User: What surface of the target does this nanobody cover? The target is a LexA repressor DNA-binding domain-containing protein from Streptomyces.

Target sequence: MHRVEHLTDIQERILRCIRQAIVDHGEAPTVREIGDAVGMSSRSSVHYQLVELEAKHAIVREPGRSRGIRLA

Starting nanobody: QVQLQESGGGLVQAGGSLRLSCTTSGFTFSFSDLSWFRQAPGEEREFVGAIYVLQETIDYADSVKGRFTISRDNAKNTFYLQMNSLKTEDTAVYYCAKRRFNGLSRRASEYAYWGQGTQVTVSS

Modelled complex:
Amino acid sequence: MHRVEHLTDIQERILRCIRQAIVDHGEAPTVREIGDAVGMSSRSSVHYQLVELEAKHAIVREPGRSRGIRLA
Amino acid sequence: QVQLQESGGGLVQAGGSLRLSCTTSGFTFSFSDLSWFRQAPGEEREFVGAIYVLQETIDYADSVKGRFTISRDNAKNTFYLQMNSLKTEDTAVYYCAKRRFNGLSRRASEYAYWGQGTQVTVSS
């Protein structure tokens, strides 16, 4: 399922951050690491974007896991 | 595995210029944040500047702002520090450094990967 054409600029940067982390380290970044990478200091703002990305089918999240983000 | 190697250091007179290079391997260079640090004898490593790729910003320490310029060449996987108007206070070993994950930090303790360093000596 592809919804990348509907992503906002910040959502594209977050998705890039997630892809790079998986490629380079074999594991997803945490919410904090995502915020650091894209310049968002608020964890709730990052979380909001992750909810939106999941709703757009760009990612899948495993609840209760700090590194539980996977690409759709 | 992440590898960083600095080169281009040397002896230069005050007011002169040098360009440092950091050649890299083992990670996705074009999307990775990278930083320069320096360490004078008897001192802790000091932040010089960084490129934060996903934020599209370049950050410089106040002491070097306007004199040093960070750039990179994605085709060569190489990160540069152009140093102009050098002062004797710039004498140090210069290090290229990378955090495990991208993110702004001026604190050396948050960096996981370091080059071996290249000596810059500025004579008066």

Expert: It covers a patch of helices and adjoining loops, where the target's Cys17, Ala21, Ala37 and Val38 lie among polar and charged residues such as Arg13, Gln20, Asp24, His25, Glu27 and Asp36. Numbering runs sequentially along each chain, with no antibody scheme. All structures and binding outcomes here are computed rather than measured.

User: What happens in the trial of S32F, in CDR1?

Expert: The binder's Ser32 hydrogen-bonds to the target's Gln20. With phenylalanine there, the design scores far below the start, and the mutation is dropped. The variant has no reliable pose, but a large ring cannot make serine's hydrogen bond and may not fit in its place.

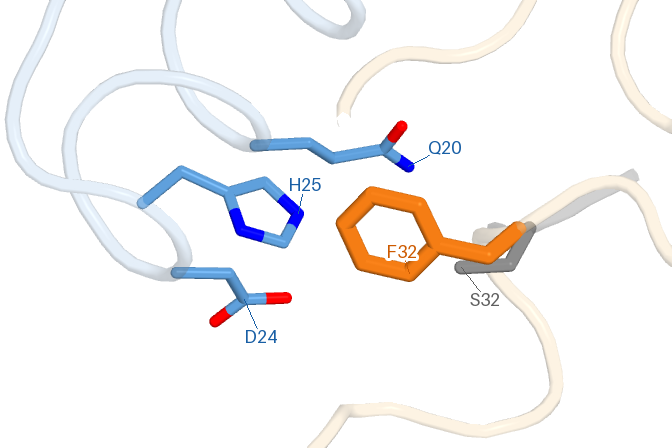
S32F beside target Gln20, Asp24 and His25, with the old side chain gray, the new one orange and target residues blue. These views use one predicted model apiece and draw its polar contacts as dashes; only those that persist from model to model count as bonds in the text.

User: And F101N, in CDR3?

Expert: The binder's Phe101 rests against the target's Ala21, His25, Pro29, Glu33 and Arg67. Asparagine is expected to hurt, so phenylalanine stays. The new contacts are uncertain, though a small amide probably cannot cover the surface that the ring spans.

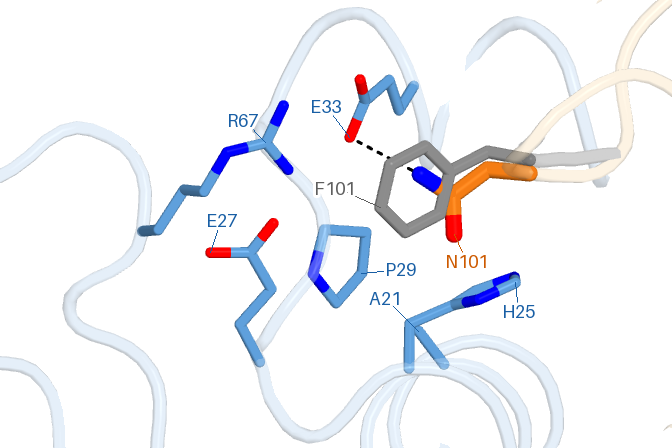
F101N among target Ala21, His25, Pro29, Glu33 and Arg67.

User: What does G103N do in the same loop?

Expert: The binder's Gly103 only grazes the target's Asp36 and Ala37. This mutation brings a large predicted loss and is set aside. No dependable pose emerges. There may be little room for a side chain, or the loop may need a backbone shape that glycine adopts easily.

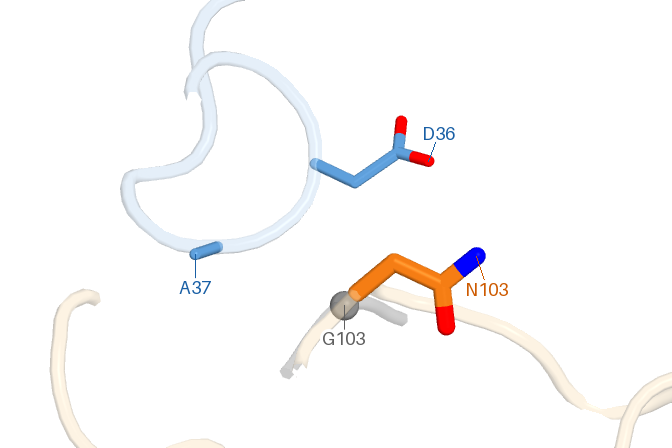
G103N laid onto the earlier design's pose, near target Asp36 and Ala37.

User: How does T28D fare in CDR1?

Expert: The binder's Thr28 hydrogen-bonds to the target's Asp24 through both backbone and side chain. Aspartate is predicted to diminish binding, so threonine remains. The variant's placement is unclear, but repulsion between neighboring carboxylates is a plausible cause.

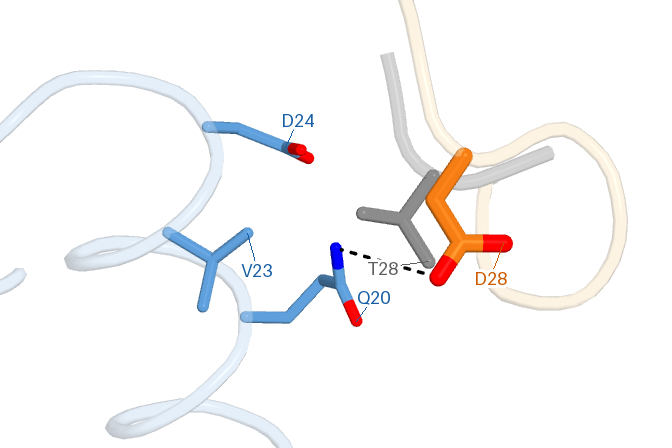
T28D with target Gln20, Val23 and Asp24.

User: What about L54W, in CDR2?

Expert: The binder's Leu54 lies against the target's Cys17, Ala37 and Val38, and its backbone hydrogen-bonds to Arg13. Tryptophan scores below the start and is not kept. Without a trustworthy pose, it is only an inference that the double ring is too bulky here.

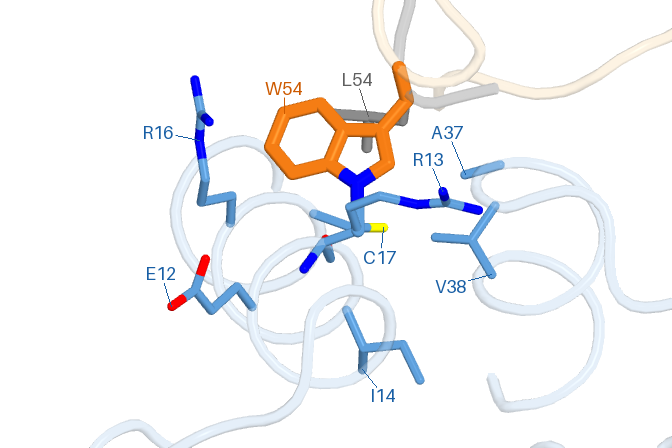
L54W near target Arg13, Cys17, Ala37 and Val38.

User: Back in CDR3, what comes of G103L?

Expert: It replaces the glycine that skims the target's Asp36 and Ala37. Leucine is expected to hurt badly, and glycine stays. This complex is also poorly defined. Since both polar and nonpolar replacements fare poorly, glycine's size or flexibility is probably what matters.

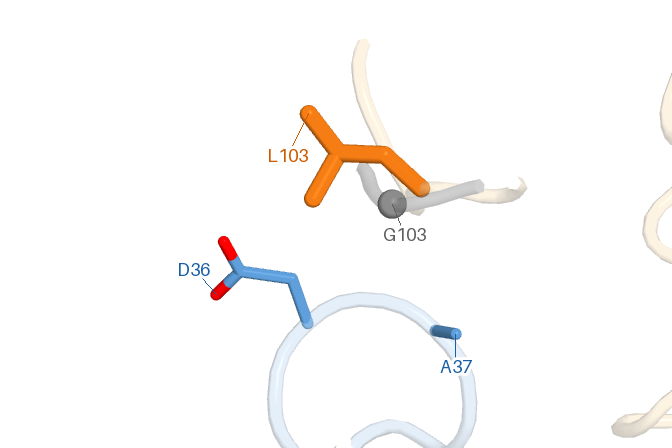
G103L beside target Asp36 and Ala37.

User: How does Q55Y compare, in CDR2?

Expert: The binder's Gln55 hydrogen-bonds to the backbone of the target's Asp36 and touches Val38 and Gly39. Tyrosine gives a predicted loss, leaving the start as the best design so far. Its contacts cannot be assigned with confidence, but the ring may be hard to fit against the end of the target's helix.

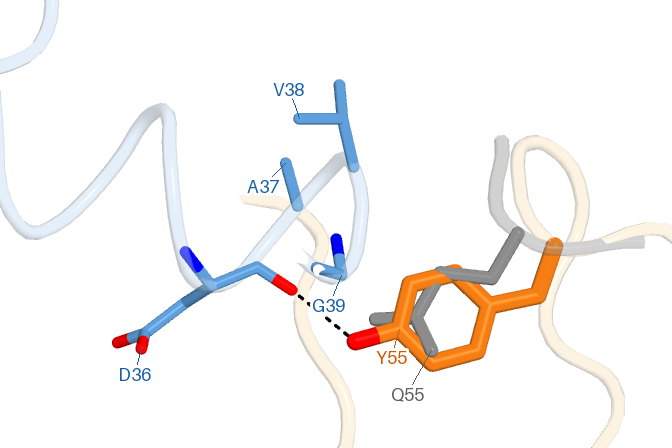
Q55Y with target Asp36, Ala37, Val38 and Gly39.

User: And Q55A?

Expert: This shortens the same glutamine, which reaches the target's Asp36, Val38 and Gly39. It is predicted to boost binding greatly, so Q55A is carried forward.

Ala55 touches the target's Val38 and forms a backbone-to-backbone hydrogen bond with Ala37. Elsewhere, the binder's Phe101 gains contact with target Glu27, its Leu54 leaves target Ala37, and its Glu56 comes near the like-charged target Asp9. A small side chain probably lets the two backbones meet, outweighing the lost glutamine bond.

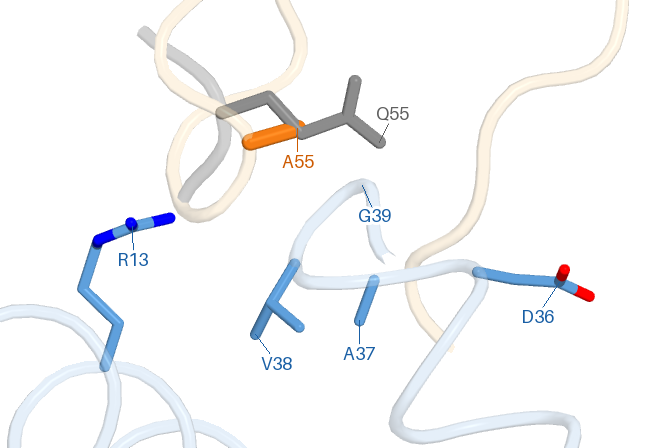
Q55A near target Arg13, Asp36, Ala37, Val38 and Gly39.

User: With Q55A in place, what does L104V do in CDR3?

Expert: The binder's Leu104 has only glancing contact with the target's Asp36. Valine scores about level with the best design so far and is not adopted. Its backbone hydrogen-bonds to that of Asp36, an interaction that needs no particular side chain, which may explain the tolerance.

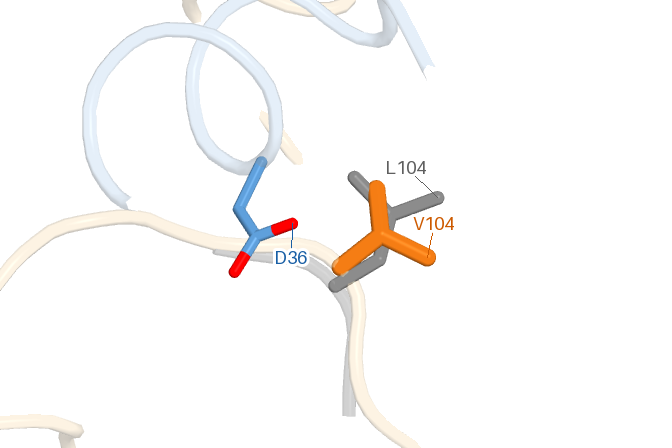
L104V beside target Asp36.

User: What about N102Y, also in CDR3?

Expert: The binder's Asn102 hydrogen-bonds to the target's Gln20 and sits against Ala37. The result is a large predicted loss, so asparagine stays. Tyr102 touches the target's Cys17, Gln20 and Ala37 but lacks the hydrogen bond. The binder also loses Thr28's side-chain bond to target Asp24 and Arg100's salt bridge to target Glu27, suggesting that fitting the ring disturbs the wider interface.

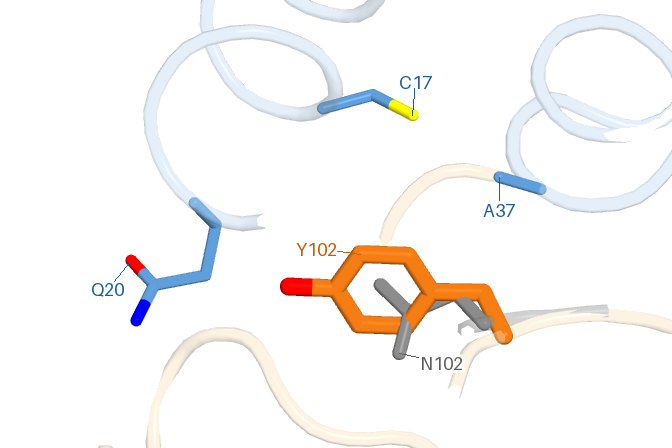
N102Y among target Cys17, Gln20 and Ala37.

User: And N102P?

Expert: The starting point is again asparagine's contact with the target's Gln20 and Ala37. Predicted binding is essentially unchanged, and the mutation is not kept. Pro102 still touches Ala37, while the bond to Gln20 disappears, as does the binder's Thr28 backbone bond to target Asp24. The Gln20 bond therefore seems dispensable when the replacement is compact.

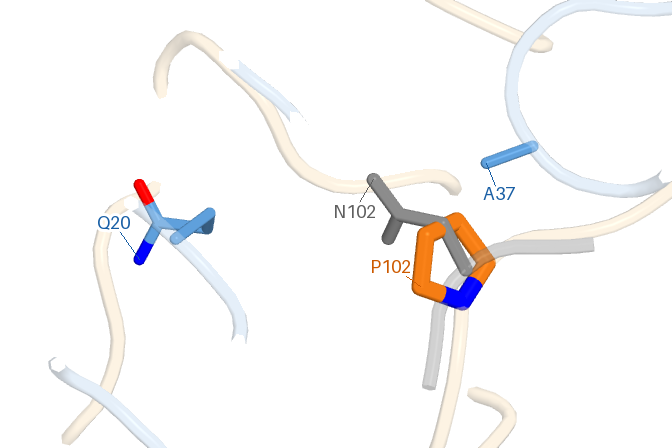
N102P with target Gln20 and Ala37.

User: What happens with R100Y, in CDR3?

Expert: The binder's Arg100 forms a salt bridge with the target's Glu27, leans on His25 and hydrogen-bonds to that histidine through its backbone. Tyrosine scores above it, making Q55A+R100Y the best design so far. Tyr100 keeps both interactions with His25 and trades the salt bridge for a hydrogen bond to Glu27. A rigid ring may suit the histidine better than a flexible chain, while its hydroxyl still reaches the acid.

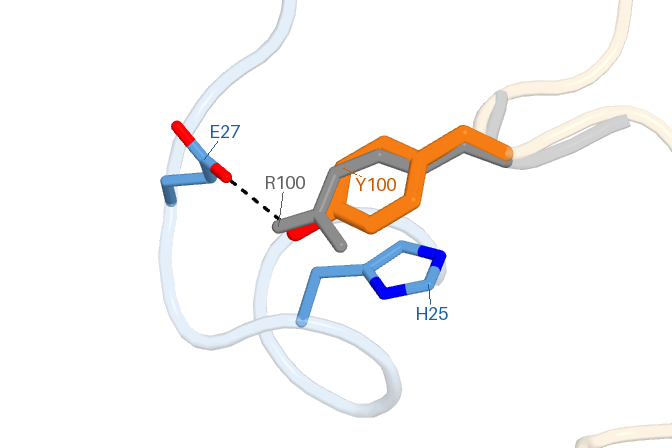
R100Y beside target His25 and Glu27.

User: How does F101G fare on that design?

Expert: Here the binder's Phe101 contacts the target's Ala21, His25, Glu27, Glu33 and Arg67. Glycine is predicted to diminish binding sharply and is discarded. It merely brushes His25, and the binder's Tyr100 loses its bond to Glu27, although its Leu54 gains contact with target Val38. Removing the ring probably strips away a central piece of packing and loosens the loop.

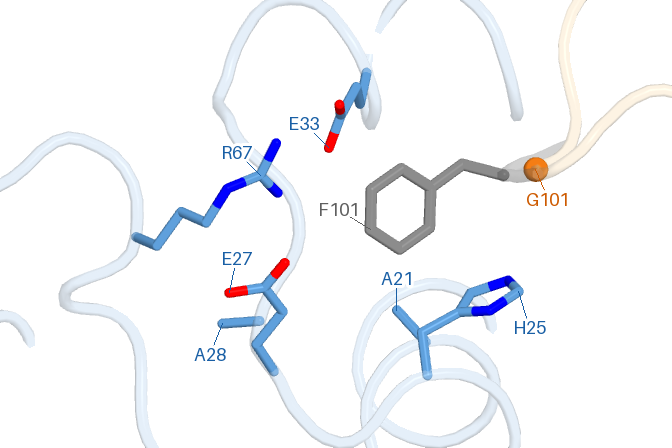
F101G among target Ala21, His25, Glu27, Glu33 and Arg67.

User: What does G103L do alongside Q55A+R100Y?

Expert: The binder's Gly103 still makes only light contact with the target's Asp36 and Ala37. The variant scores far below the best design so far, so glycine is retained. Leu103 presses against Asp36 and the binder's Leu54 reaches target Val38, but its Tyr100 and Phe101 lose their interactions with target Glu27. The added side chain seems to shift CDR3 at its neighbors' expense.

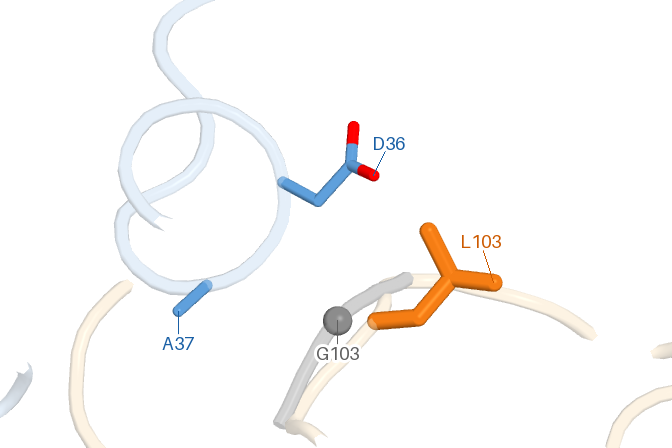
G103L near target Asp36 and Ala37.

User: And Y100I?

Expert: The binder's Tyr100 has packing and a backbone bond with the target's His25, plus a hydrogen bond to Glu27. Isoleucine is expected to hurt, and tyrosine stays. Ile100 retains only the backbone bond, and the binder's Phe101 also parts from Glu27. Hydrophobicity alone appears insufficient without tyrosine's flat face, reach and polar tip.

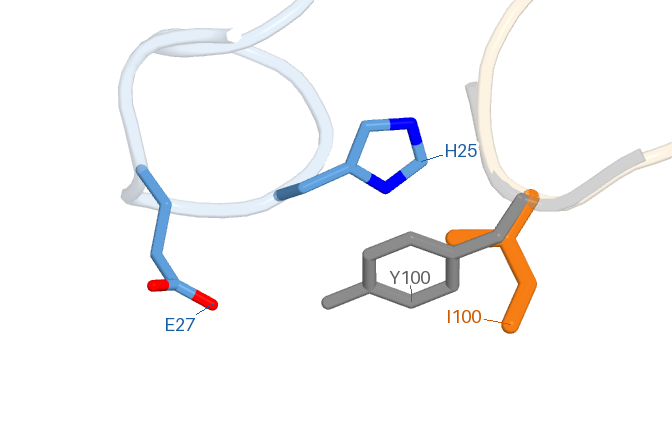
Y100I with target His25 and Glu27.

User: What is the outcome for N102I?

Expert: In the best design so far, the binder's Asn102 simply rests on the target's Ala37. Isoleucine brings a steep predicted loss and is left out.

Ile102 also touches Ala37, but contacts shift around it. The binder's Leu54 regains that alanine, and its Arg99 forms a salt bridge with target Asp36 while approaching the like-charged target Arg32. Its Thr28 loses the backbone bond to target Asp24, its Ala55 leaves target Val38, and its Glu56 moves away from target Asp9. Branching close to the backbone may unseat the binder, though these mixed changes give no clear explanation.

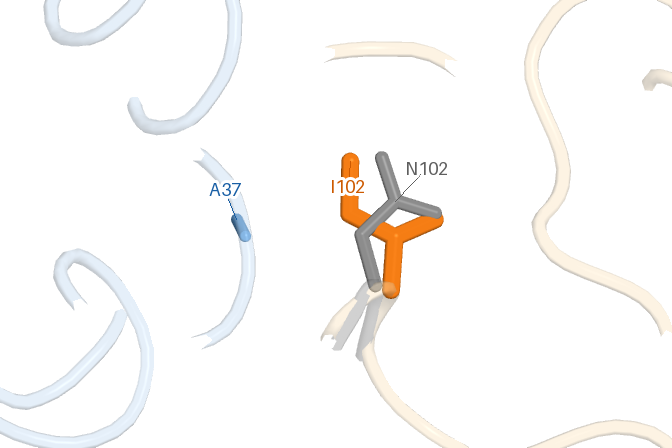
N102I beside target Ala37.

User: In CDR2, how does L54F compare?

Expert: The binder's Leu54 now touches the target's Arg16 and Cys17, with its backbone bonded to Arg13. Phenylalanine is expected to make little difference, so leucine remains. Phe54 preserves those contacts and adds target Val38. The site seems to accept a single ring without rewarding it, whereas the larger tryptophan scores below leucine in the starting design.

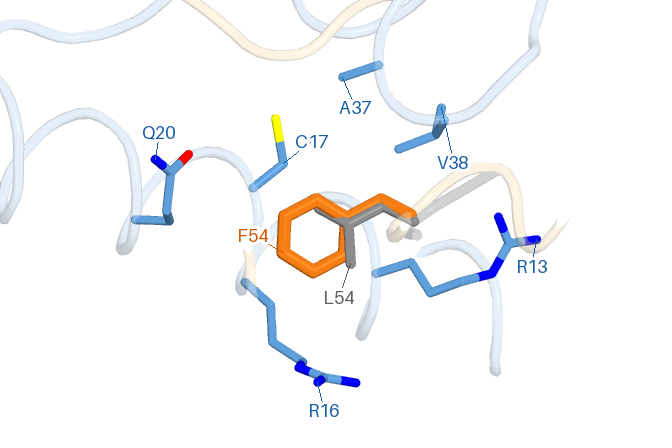
L54F near target Arg13, Arg16, Cys17 and Val38.

User: What about F31L, in CDR1?

Expert: The binder's Phe31 lies against the target's Arg16 at this stage. Leucine yields a predicted gain and is carried forward. Leu31 contacts the target's Gln20 instead. The smaller side chain may settle more easily along the helix, but this exchange of contacts does not by itself explain the gain.

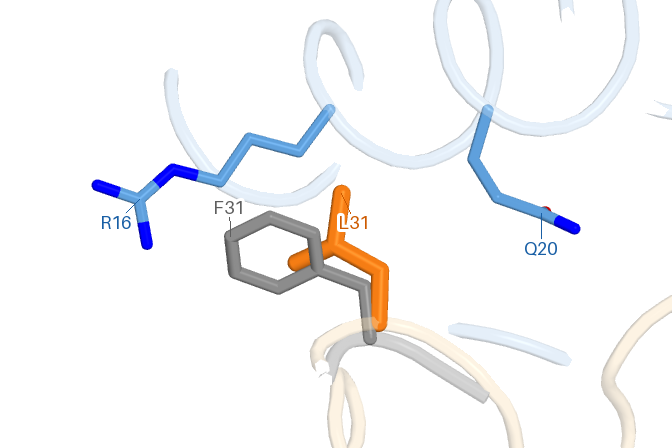
F31L with target Arg16 and Gln20.

User: Which design ranks highest overall?

Expert: F31L+Q55A+R100Y, which scores far above the start and has a confidently predicted interface.

Its sequence: QVQLQESGGGLVQAGGSLRLSCTTSGFTFSLSDLSWFRQAPGEEREFVGAIYVLAETIDYADSVKGRFTISRDNAKNTFYLQMNSLKTEDTAVYYCAKRYFNGLSRRASEYAYWGQGTQVTVSS

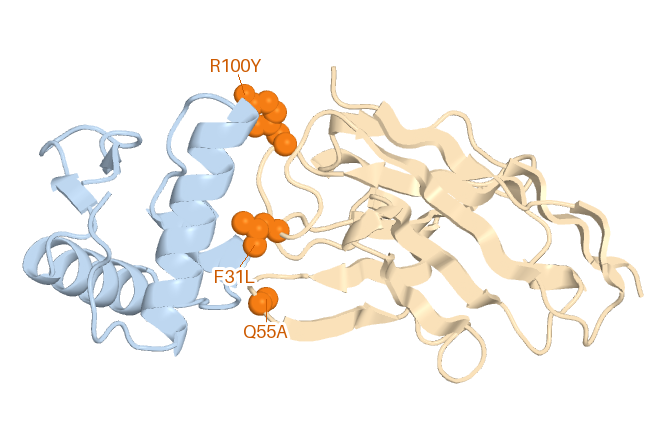
The whole final complex, with the target pale blue, the binder pale orange and the side chains of F31L+Q55A+R100Y as orange spheres.

User: What does this target want from a binder?

Expert: In CDR3, the predictions favor adjacent aromatic residues. Tyr100 lies on the target's His25 and hydrogen-bonds to Glu27, while Phe101 spreads across the target's Ala21, His25, Glu27, Glu33 and Arg67. The loop then does best with a compact asparagine or proline at 102 and glycine at 103. Leucine or valine serves at 104, where the contact with target Asp36 is through the backbone.

In CDR2, they favor leucine or phenylalanine at 54, against the target's Arg16 and Cys17, and a small alanine at 55, with its backbone bonded to target Ala37. The binder's Glu56 forms a salt bridge with target Arg13, though no trial tests its importance. In CDR1, they favor threonine at 28 to hydrogen-bond with target Asp24, leucine over phenylalanine at 31, and serine over phenylalanine at 32.

The predictions argue against a negative charge at binder position 28, tryptophan at 54, tyrosine at 55, isoleucine at 100, removing the ring at 101, tyrosine or isoleucine at 102, and adding a side chain at 103. Aromatic bulk is expected to help around the target's His25 and Glu27, while compact residues are favored beside its Ala37.